# Design review: a minibinder against the Rosenbergiella arginine repressor

This site on the Rosenbergiella arginine repressor posed a mixed chemical problem. An exposed strand edge offered backbone groups for hydrogen bonding, with aliphatic and aromatic side chains on one flank and a charged helix on the other. A binder had to meet all of these with one small fold.

Target sequence: MERKSVTEKGLVALCQQLIVRGAYTHQTALQKDLEKIVGRISLATISRLLHQLGVTKIQNARGERIYAIDSLHQPRLTPQHPLAEMVIDIVNNESFVLIHTAPGYSQAIARLIDCQHADNILGIVAGNDNVWIAPKDCQSTAQLCHGLRDWLRVGSKN

Starting binder sequence: GSPEQRIDKNSPRAVIIEAERVEFISNTKHTLTFRVFMADGTVFDLTIDDERATLRFDERPVPQ

Here is the predicted structure of the unmutated complex.
Amino acid sequence: MERKSVTEKGLVALCQQLIVRGAYTHQTALQKDLEKIVGRISLATISRLLHQLGVTKIQNARGERIYAIDSLHQPRLTPQHPLAEMVIDIVNNESFVLIHTAPGYSQAIARLIDCQHADNILGIVAGNDNVWIAPKDCQSTAQLCHGLRDWLRVGSKN
Amino acid sequence: GSPEQRIDKNSPRAVIIEAERVEFISNTKHTLTFRVFMADGTVFDLTIDDERATLRFDERPVPQ
């Protein structure tokens, strides 16, 4: 099969889409699914694509280590996501956003935010009942806070 | 400890630090400092600098 019919940019985009929508623990599983779309592809090429996309391994709720690409990983969220009910409040100052959560939920909420709202976030620090968010641009801190409150529906009722 | 580590501001990913407990210490216009308590008893101060795009890890004794 001729590999020249798929552009490098197209191949990268397809690989990204599979990783975002799937739960891949090993390169061979990703290889097999990508080959269904583009024909034969070597593991060396898969490894290069993973490095080019900045893929890391994260641990999911079942303890499995899966490939992830930051906040571009498949969003499974609805406006009524159950984790949103565990958010007590979201506030900000000039430099950061603070999220208060029910005890034990801050890490899951941090991962949810990273998956869905990390575009303007530099860092997230999650303890047991708090999540601290450092924005990429401190001039946007209040806007980030407002967007997170809207998205997680904090204050939609008195 | 480790020296300062650079953060890629162009990355679509946030840096995530997960701990057993986190306490806010201080902030300046461009920095945030936290005390981070890990499950293994390790305690360090973490400084995130948004202007320089860096992390700094400073291992700390337990405060009084």

All structures and binding outcomes here were predicted, and none was measured.

In the starting model, the binder's second strand paired through Val15, Ile17 and Ala19 with target Leu122, Ile124 and Ala126. Each candidate was made from the baseline, the best design up to that point, and compared with it.

## The paired strand and its surroundings

Incorporating Ile17 to Tyr was predicted to reduce affinity sharply. Binder Ile17 had made backbone hydrogen bonds to target Ile124 and Ala126 while its side chain rested on Val125. The candidate could not be placed reliably, which suggested too little room for a phenol ring in the middle of the pairing.

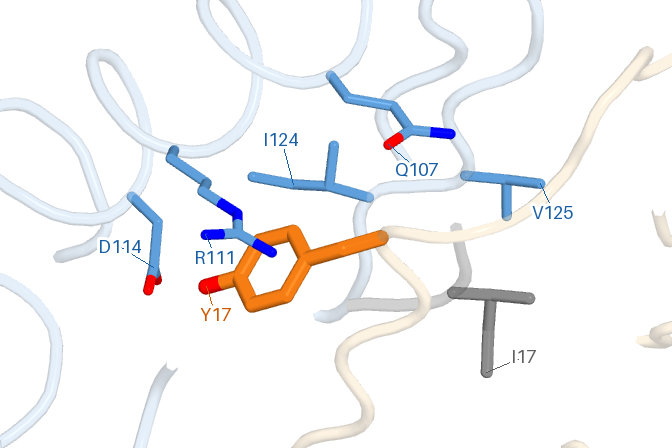
Ile17 to Tyr overlaid on the baseline pose, with the old side chain gray, the new one orange, and target residues, including Ile124 and Val125, blue. In every panel, a dashed line is a polar contact in that particular model; the discussion ignores those that don't recur across predictions.

With Leu46 to Phe in place, modelled binding was weaker than for the baseline. This leucine, on the binder's fourth strand, had only grazed target Val125. Phenylalanine left the binding mode uncertain, perhaps because a rigid ring disturbed the packing around it.

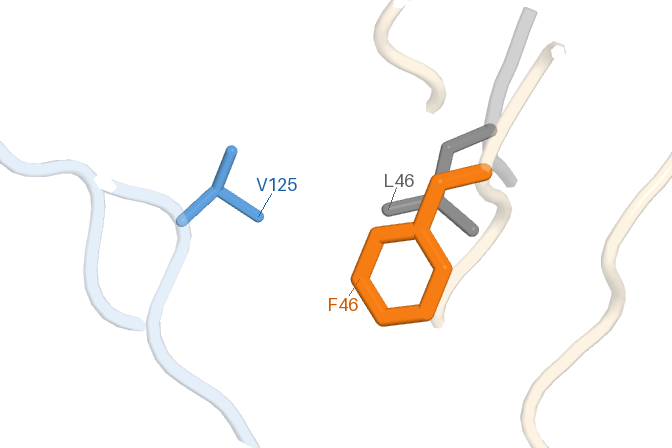
Leu46 to Phe beside target Val125.

Against the target, the Ser11 to Asn candidate performed worse than the baseline in prediction. Either residue in this binder loop hydrogen-bonded through its backbone to target Lys136, so the contacts did not explain the loss.

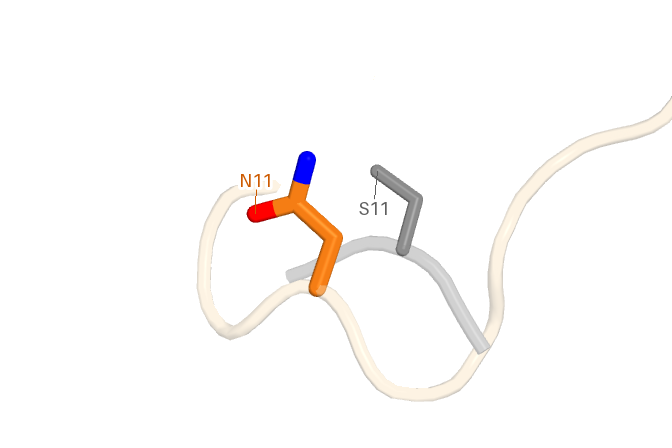
Ser11 to Asn, with no target residue near enough to draw.

Incorporating Phe34 to Ile lowered the expected affinity. From the binder's third strand, phenylalanine had covered target Val125 and Trp132, whereas isoleucine gave no dependable complex. Both are hydrophobic, so shape was the likelier problem, possibly isoleucine's branching next to the backbone.

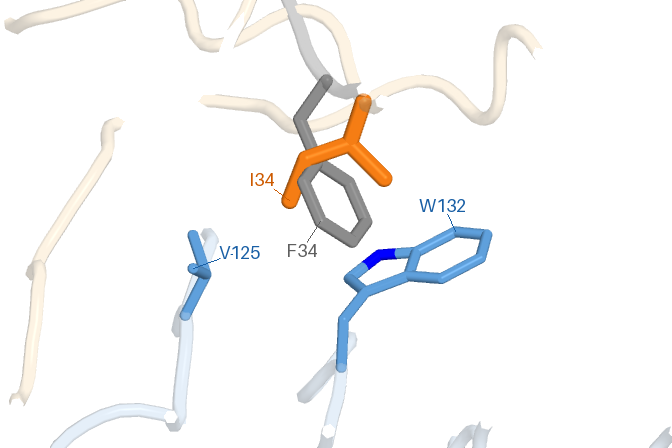
Phe34 to Ile near target Val125 and Trp132.

With Ile7 to Glu in place, predicted binding was far weaker. Ile7, on the binder's first strand, had leaned against target Leu122, and the mutant found no convincing position. A carboxylate was probably costly to strip of water beside that leucine.

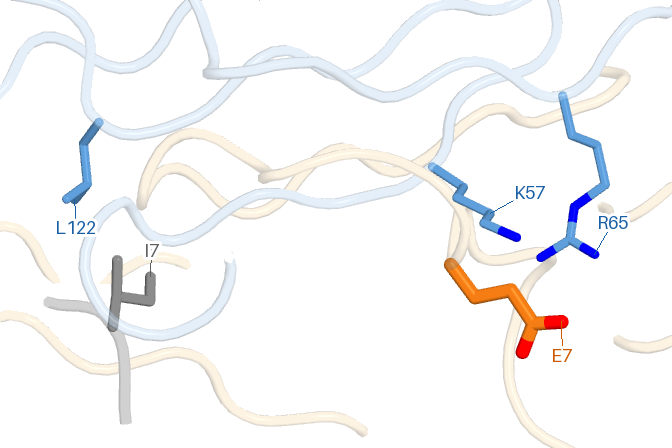
Ile7 to Glu overlaid on the baseline pose, with target Lys57, Arg65 and Leu122.

## The aromatic patch and the helix face

The candidate combining Lys9 to Trp, Glu18 to Thr and Phe24 to Val was computed to perform far worse than the baseline. Binder Lys9 had touched target Leu122 and hydrogen-bonded to Lys136. Binder Glu18 had formed a salt bridge with target Arg111, and binder Phe24 had lain against target Phe96 and Trp132. No reliable arrangement remained, and the damage could not be assigned to any one mutation.

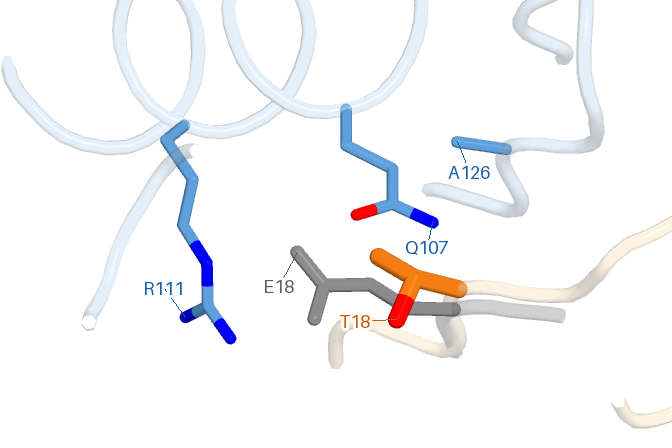
Glu18 to Thr with target Gln107, Arg111 and Ala126.

Incorporating Phe24 to Arg, Asn27 to Tyr and Leu46 to Phe cut predicted affinity heavily. Binder Phe24 and Asn27 had both met target Phe96, but this candidate could not be seated with confidence. Leu46 to Phe had already hurt alone. A charge beside the target's aromatic rings, or extra bulk at binder position 27, may have added to the cost.

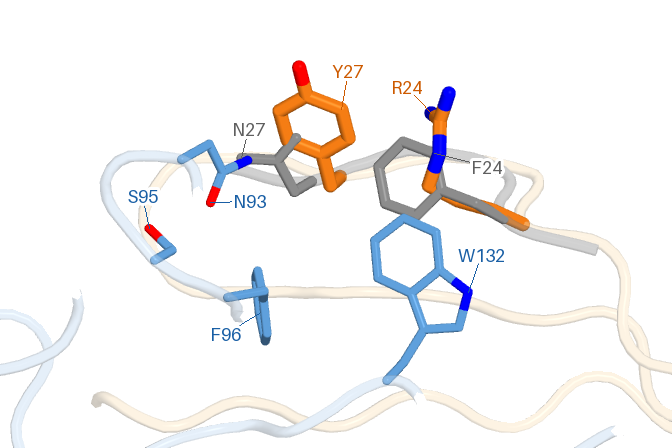
Asn27 to Tyr and Phe24 to Arg with target Asn93, Ser95, Phe96 and Trp132.

## The acidic side chains on either flank

With Asp50 to Tyr in place, computed binding was weaker than for the baseline. The aspartate, in a binder loop, had lightly brushed target Leu122, Pro135 and Cys138. Tyrosine yielded no trustworthy placement, and its long, flat ring may have fitted this largely nonpolar spot poorly.

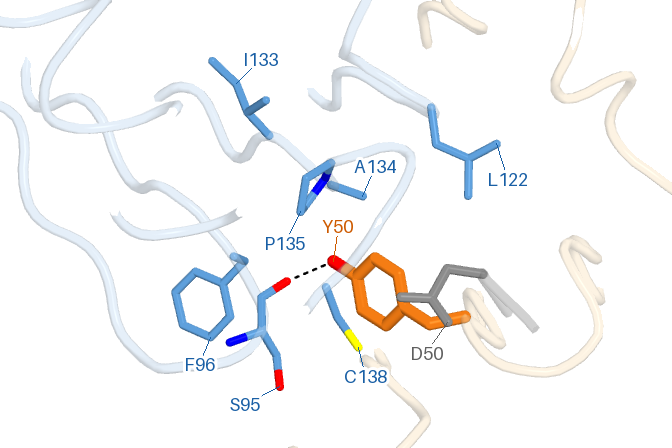
Asp50 to Tyr near target Phe96, Leu122, Ala134, Pro135 and Cys138.

Against the target, the Glu18 to Arg candidate was predicted to fare far worse. The glutamate, on the binder's second strand, had lain along target Gln107 and Arg111 and paired with the latter's charge. The complex became ill-defined, plausibly because attraction had turned into repulsion.

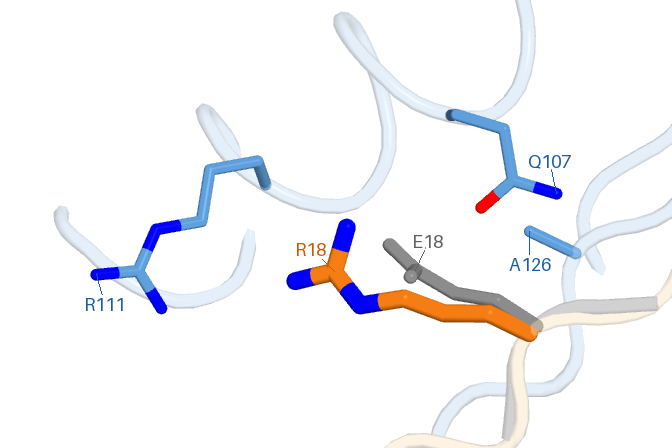
Glu18 to Arg with target Gln107, Arg111 and Ala126.

Incorporating Asp50 to Ile was predicted to boost affinity greatly. Where aspartate had hardly reached the target, isoleucine settled against its Ala134, Pro135 and Cys138, although binder Lys9 lost its packing with target Leu122. Given the tyrosine result, this patch appeared to suit a compact aliphatic group. The candidate replaced the starting design as the baseline.

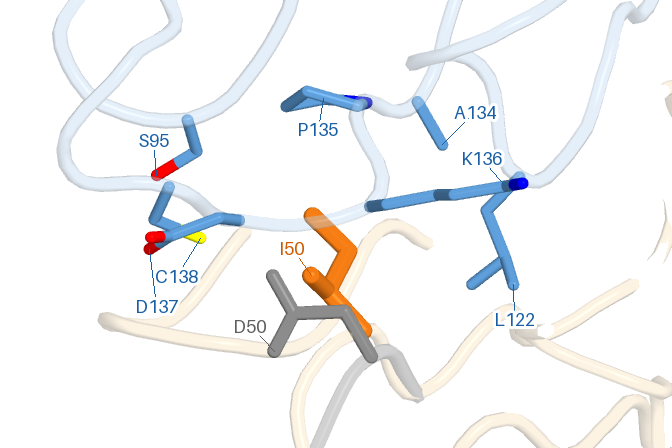
Asp50 to Ile near target Leu122, Ala134, Pro135 and Cys138.

## The sheet face and adjoining loops

With Ile7 to Val, Asn27 to Ser and Val36 to Leu in place, modelled binding was stronger than for the baseline. Valine kept the nonpolar contact with target Leu122, serine gave up the hydrogen bond that asparagine had by then made to target Ser95, and leucine just reached target Val125 from the third strand. Binder Ile16 also gained contact with target Arg111. No mutation could be credited separately, and all three were carried forward.

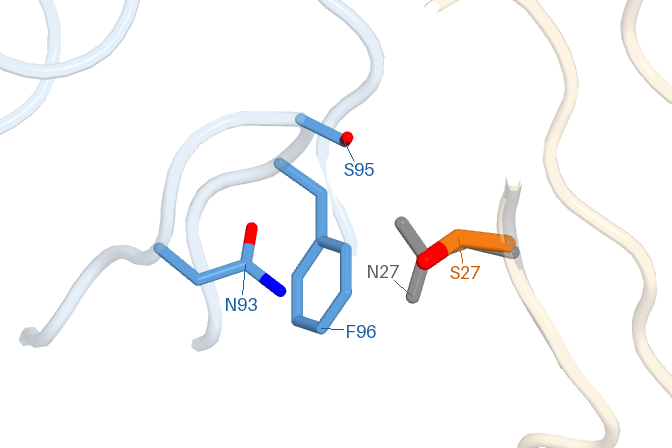
Asn27 to Ser with target Asn93, Ser95 and Phe96.

The Ile48 to Glu candidate performed worse in prediction than this new baseline. Isoleucine on the binder's fourth strand had pressed against target Ala134, while glutamate only skimmed that residue and target Gly123, Ile124 and Val125. Binder Ile16 picked up target Ile124, but this apparently did not offset a charge over a nonpolar surface.

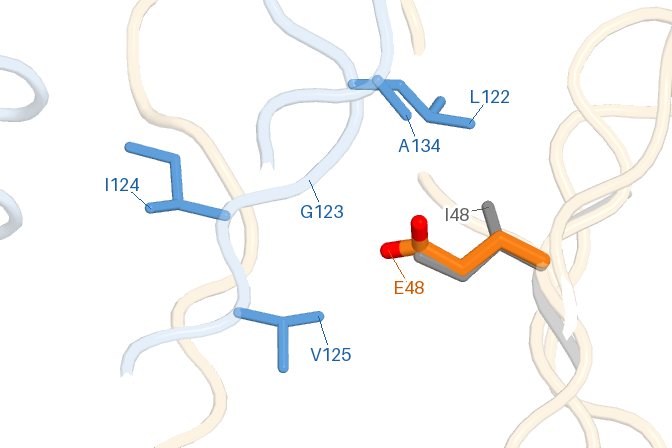
Ile48 to Glu near target Gly123, Ile124, Val125 and Ala134.

Incorporating Ala14 to Lys, Phe34 to Asn and Ala53 to Ser left expected affinity about the same. In the binder loop, Lys14 formed a salt bridge with target Asp114 and reached His117 and Ala118, but left Ile124. Binder Arg13 lost its own bridge to that aspartate. Binder Asn34 kept target Trp132 and released Val125, while binder position 53 stayed at the fringe of target Leu122. Gains and losses may have cancelled, and the baseline stood.

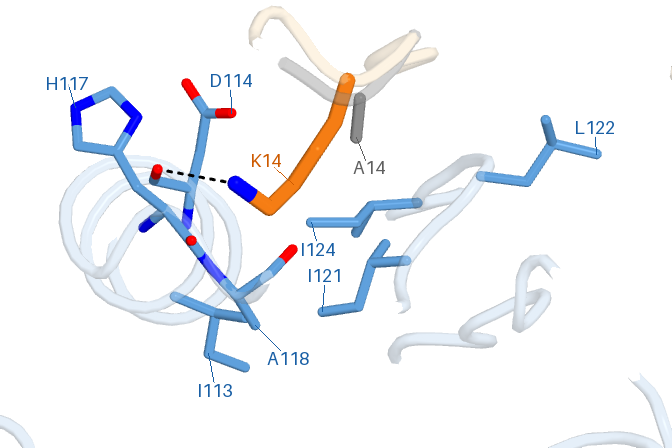
Ala14 to Lys, with the earlier binder overlaid on the new pose, near target Asp114, His117, Ala118 and Ile121.

## Around the target's Val125 and the following turn

With Glu20 to Asp in place, predicted binding was about the same as for the baseline. Both acids, on the binder's second strand, made only glancing contact with target Gly127 and Asn128, so side-chain length probably mattered little. The mutation was not kept.

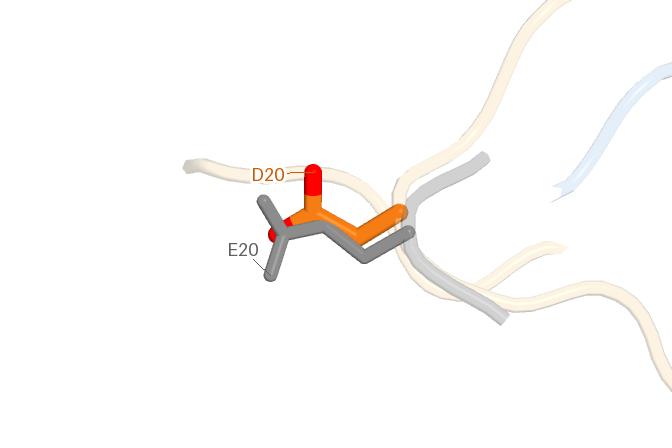
Glu20 to Asp, with no target residue close enough to show.

Against the target, the candidate with Ser11 to Gln, Ala19 to Trp and His30 to Phe was computed to perform far worse. Binder Ala19 had hydrogen-bonded through its backbone to target Gln107 and Ala126. Tryptophan lay against both and Gly127, and still bonded to Ala126, but the backbone pairing there was lost and the binder shifted. Binder Gln11 no longer held target Lys136, and binder Phe30 merely brushed target Ser95, Phe96 and Cys138. Crowding by the indole was a plausible cause, though it was not tested alone.

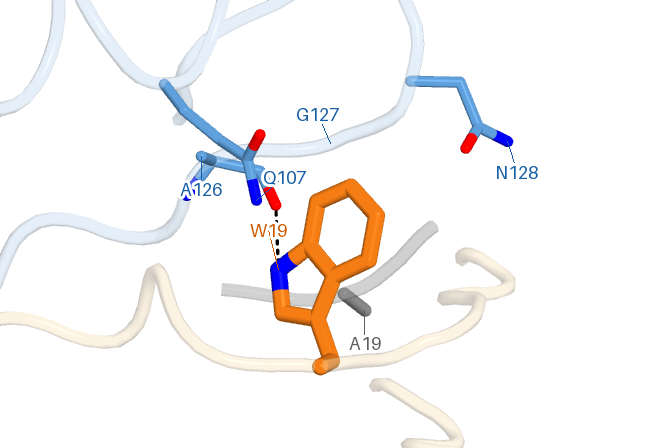
Ala19 to Trp with target Gln107, Ala126, Gly127 and Asn128.

Incorporating Phe34 to Leu raised predicted affinity. Leucine retained the contacts with target Val125 and Trp132 while its neighbours rearranged. The backbone of binder Val22 gained a hydrogen bond to target Asn130, and binder Ser27 engaged target Asn93 and Phe96. Binder Phe24 and Leu32 lost target Phe96 and Ala134, respectively. Smaller than phenylalanine and branched farther out than isoleucine, leucine may have let the sheet settle better. This candidate became the baseline.

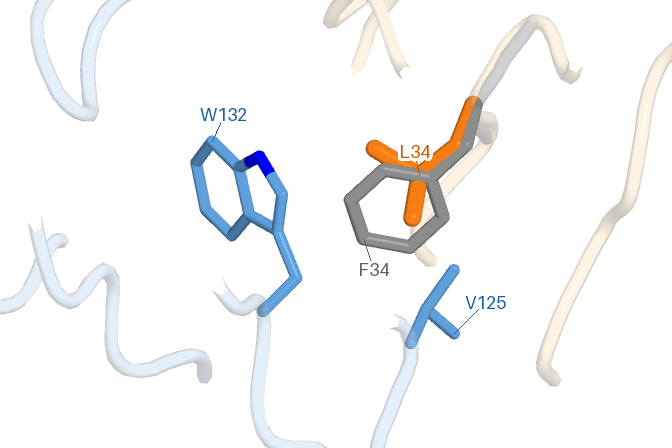
Phe34 to Leu, with the earlier binder overlaid on the new pose, beside target Val125 and Trp132.

With Val22 to Gln in place, modelled binding roughly matched the baseline. Glutamine preserved this second-strand position's contacts with target Val125 and Gly127 and made side-chain hydrogen bonds to Asn130 and the Val125 backbone. These may only have repaid the cost of taking the amide out of water. Valine stayed.

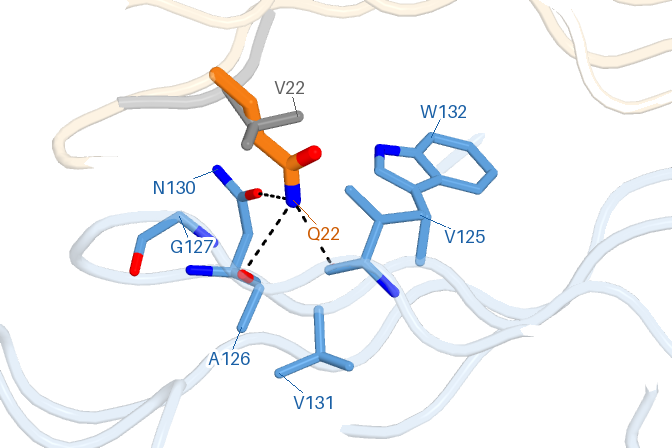
Val22 to Gln near target Val125, Gly127 and Asn130.

The Glu20 to Ser candidate was predicted to perform on par with the baseline and was not adopted. Like glutamate, serine scarcely met target Gly127 and Asn128, suggesting that charge here mattered as little as length.

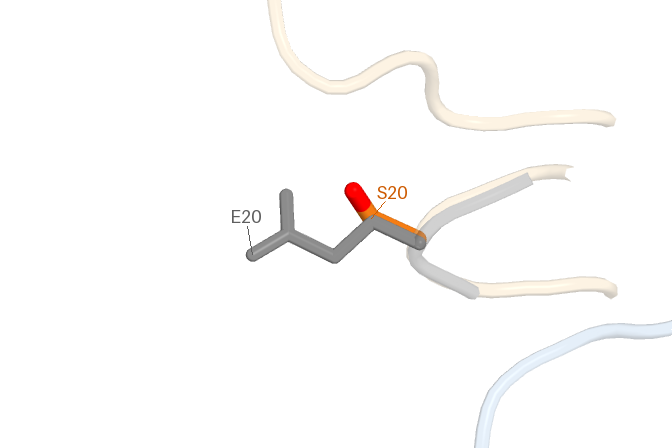
Glu20 to Ser, with no target residue within drawing range.

## What this target wants from a binder

The best design overall carried Ile7 to Val, Asn27 to Ser, Phe34 to Leu, Val36 to Leu and Asp50 to Ile. Its predicted binding was far better than that of the start, and its interface was modelled with confidence.

Final binder sequence: GSPEQRVDKNSPRAVIIEAERVEFISSTKHTLTLRLFMADGTVFDLTIDIERATLRFDERPVPQ

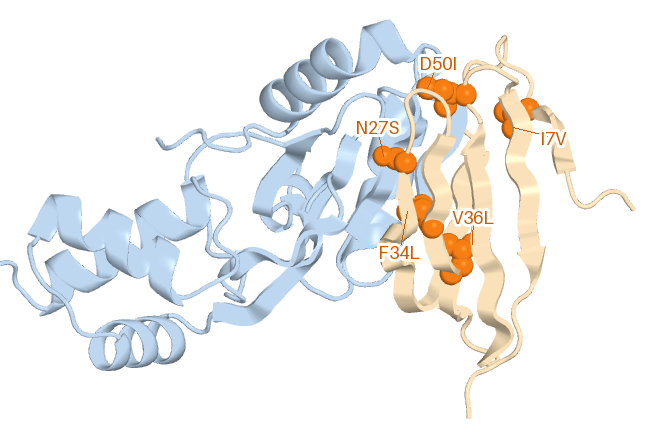
The whole final complex, with the target pale blue, the binder pale orange and side chains that differ from the start as orange spheres.

The predictions favored a binder strand paired through Val15, Ile17 and Ala19 with the target's edge from Leu122 to Ala126, keeping isoleucine at 17, probably a small residue at 19, and an acid at 18 facing target Arg111. Around it they favored aliphatic binder side chains of moderate size: valine or isoleucine at 7 for target Leu122, leucine at 34 and 46 over target Val125, and isoleucine at 48 and 50 by target Ala134. Position 50 gave the largest gain. Binder Phe24, against target Trp132, seemed worth retaining, although it was only replaced alongside other mutations, and serine was preferred at 11.

They disfavored glutamate at binder positions 7 and 48, arginine at 18, isoleucine at 34, and aromatic rings at 17, 46, 50 and possibly 19. Positions 20 and 22 tolerated the polar replacements tried, without benefit. Overall, well-fitted nonpolar side chains did more for predicted affinity than extra bulk or added side-chain hydrogen bonds.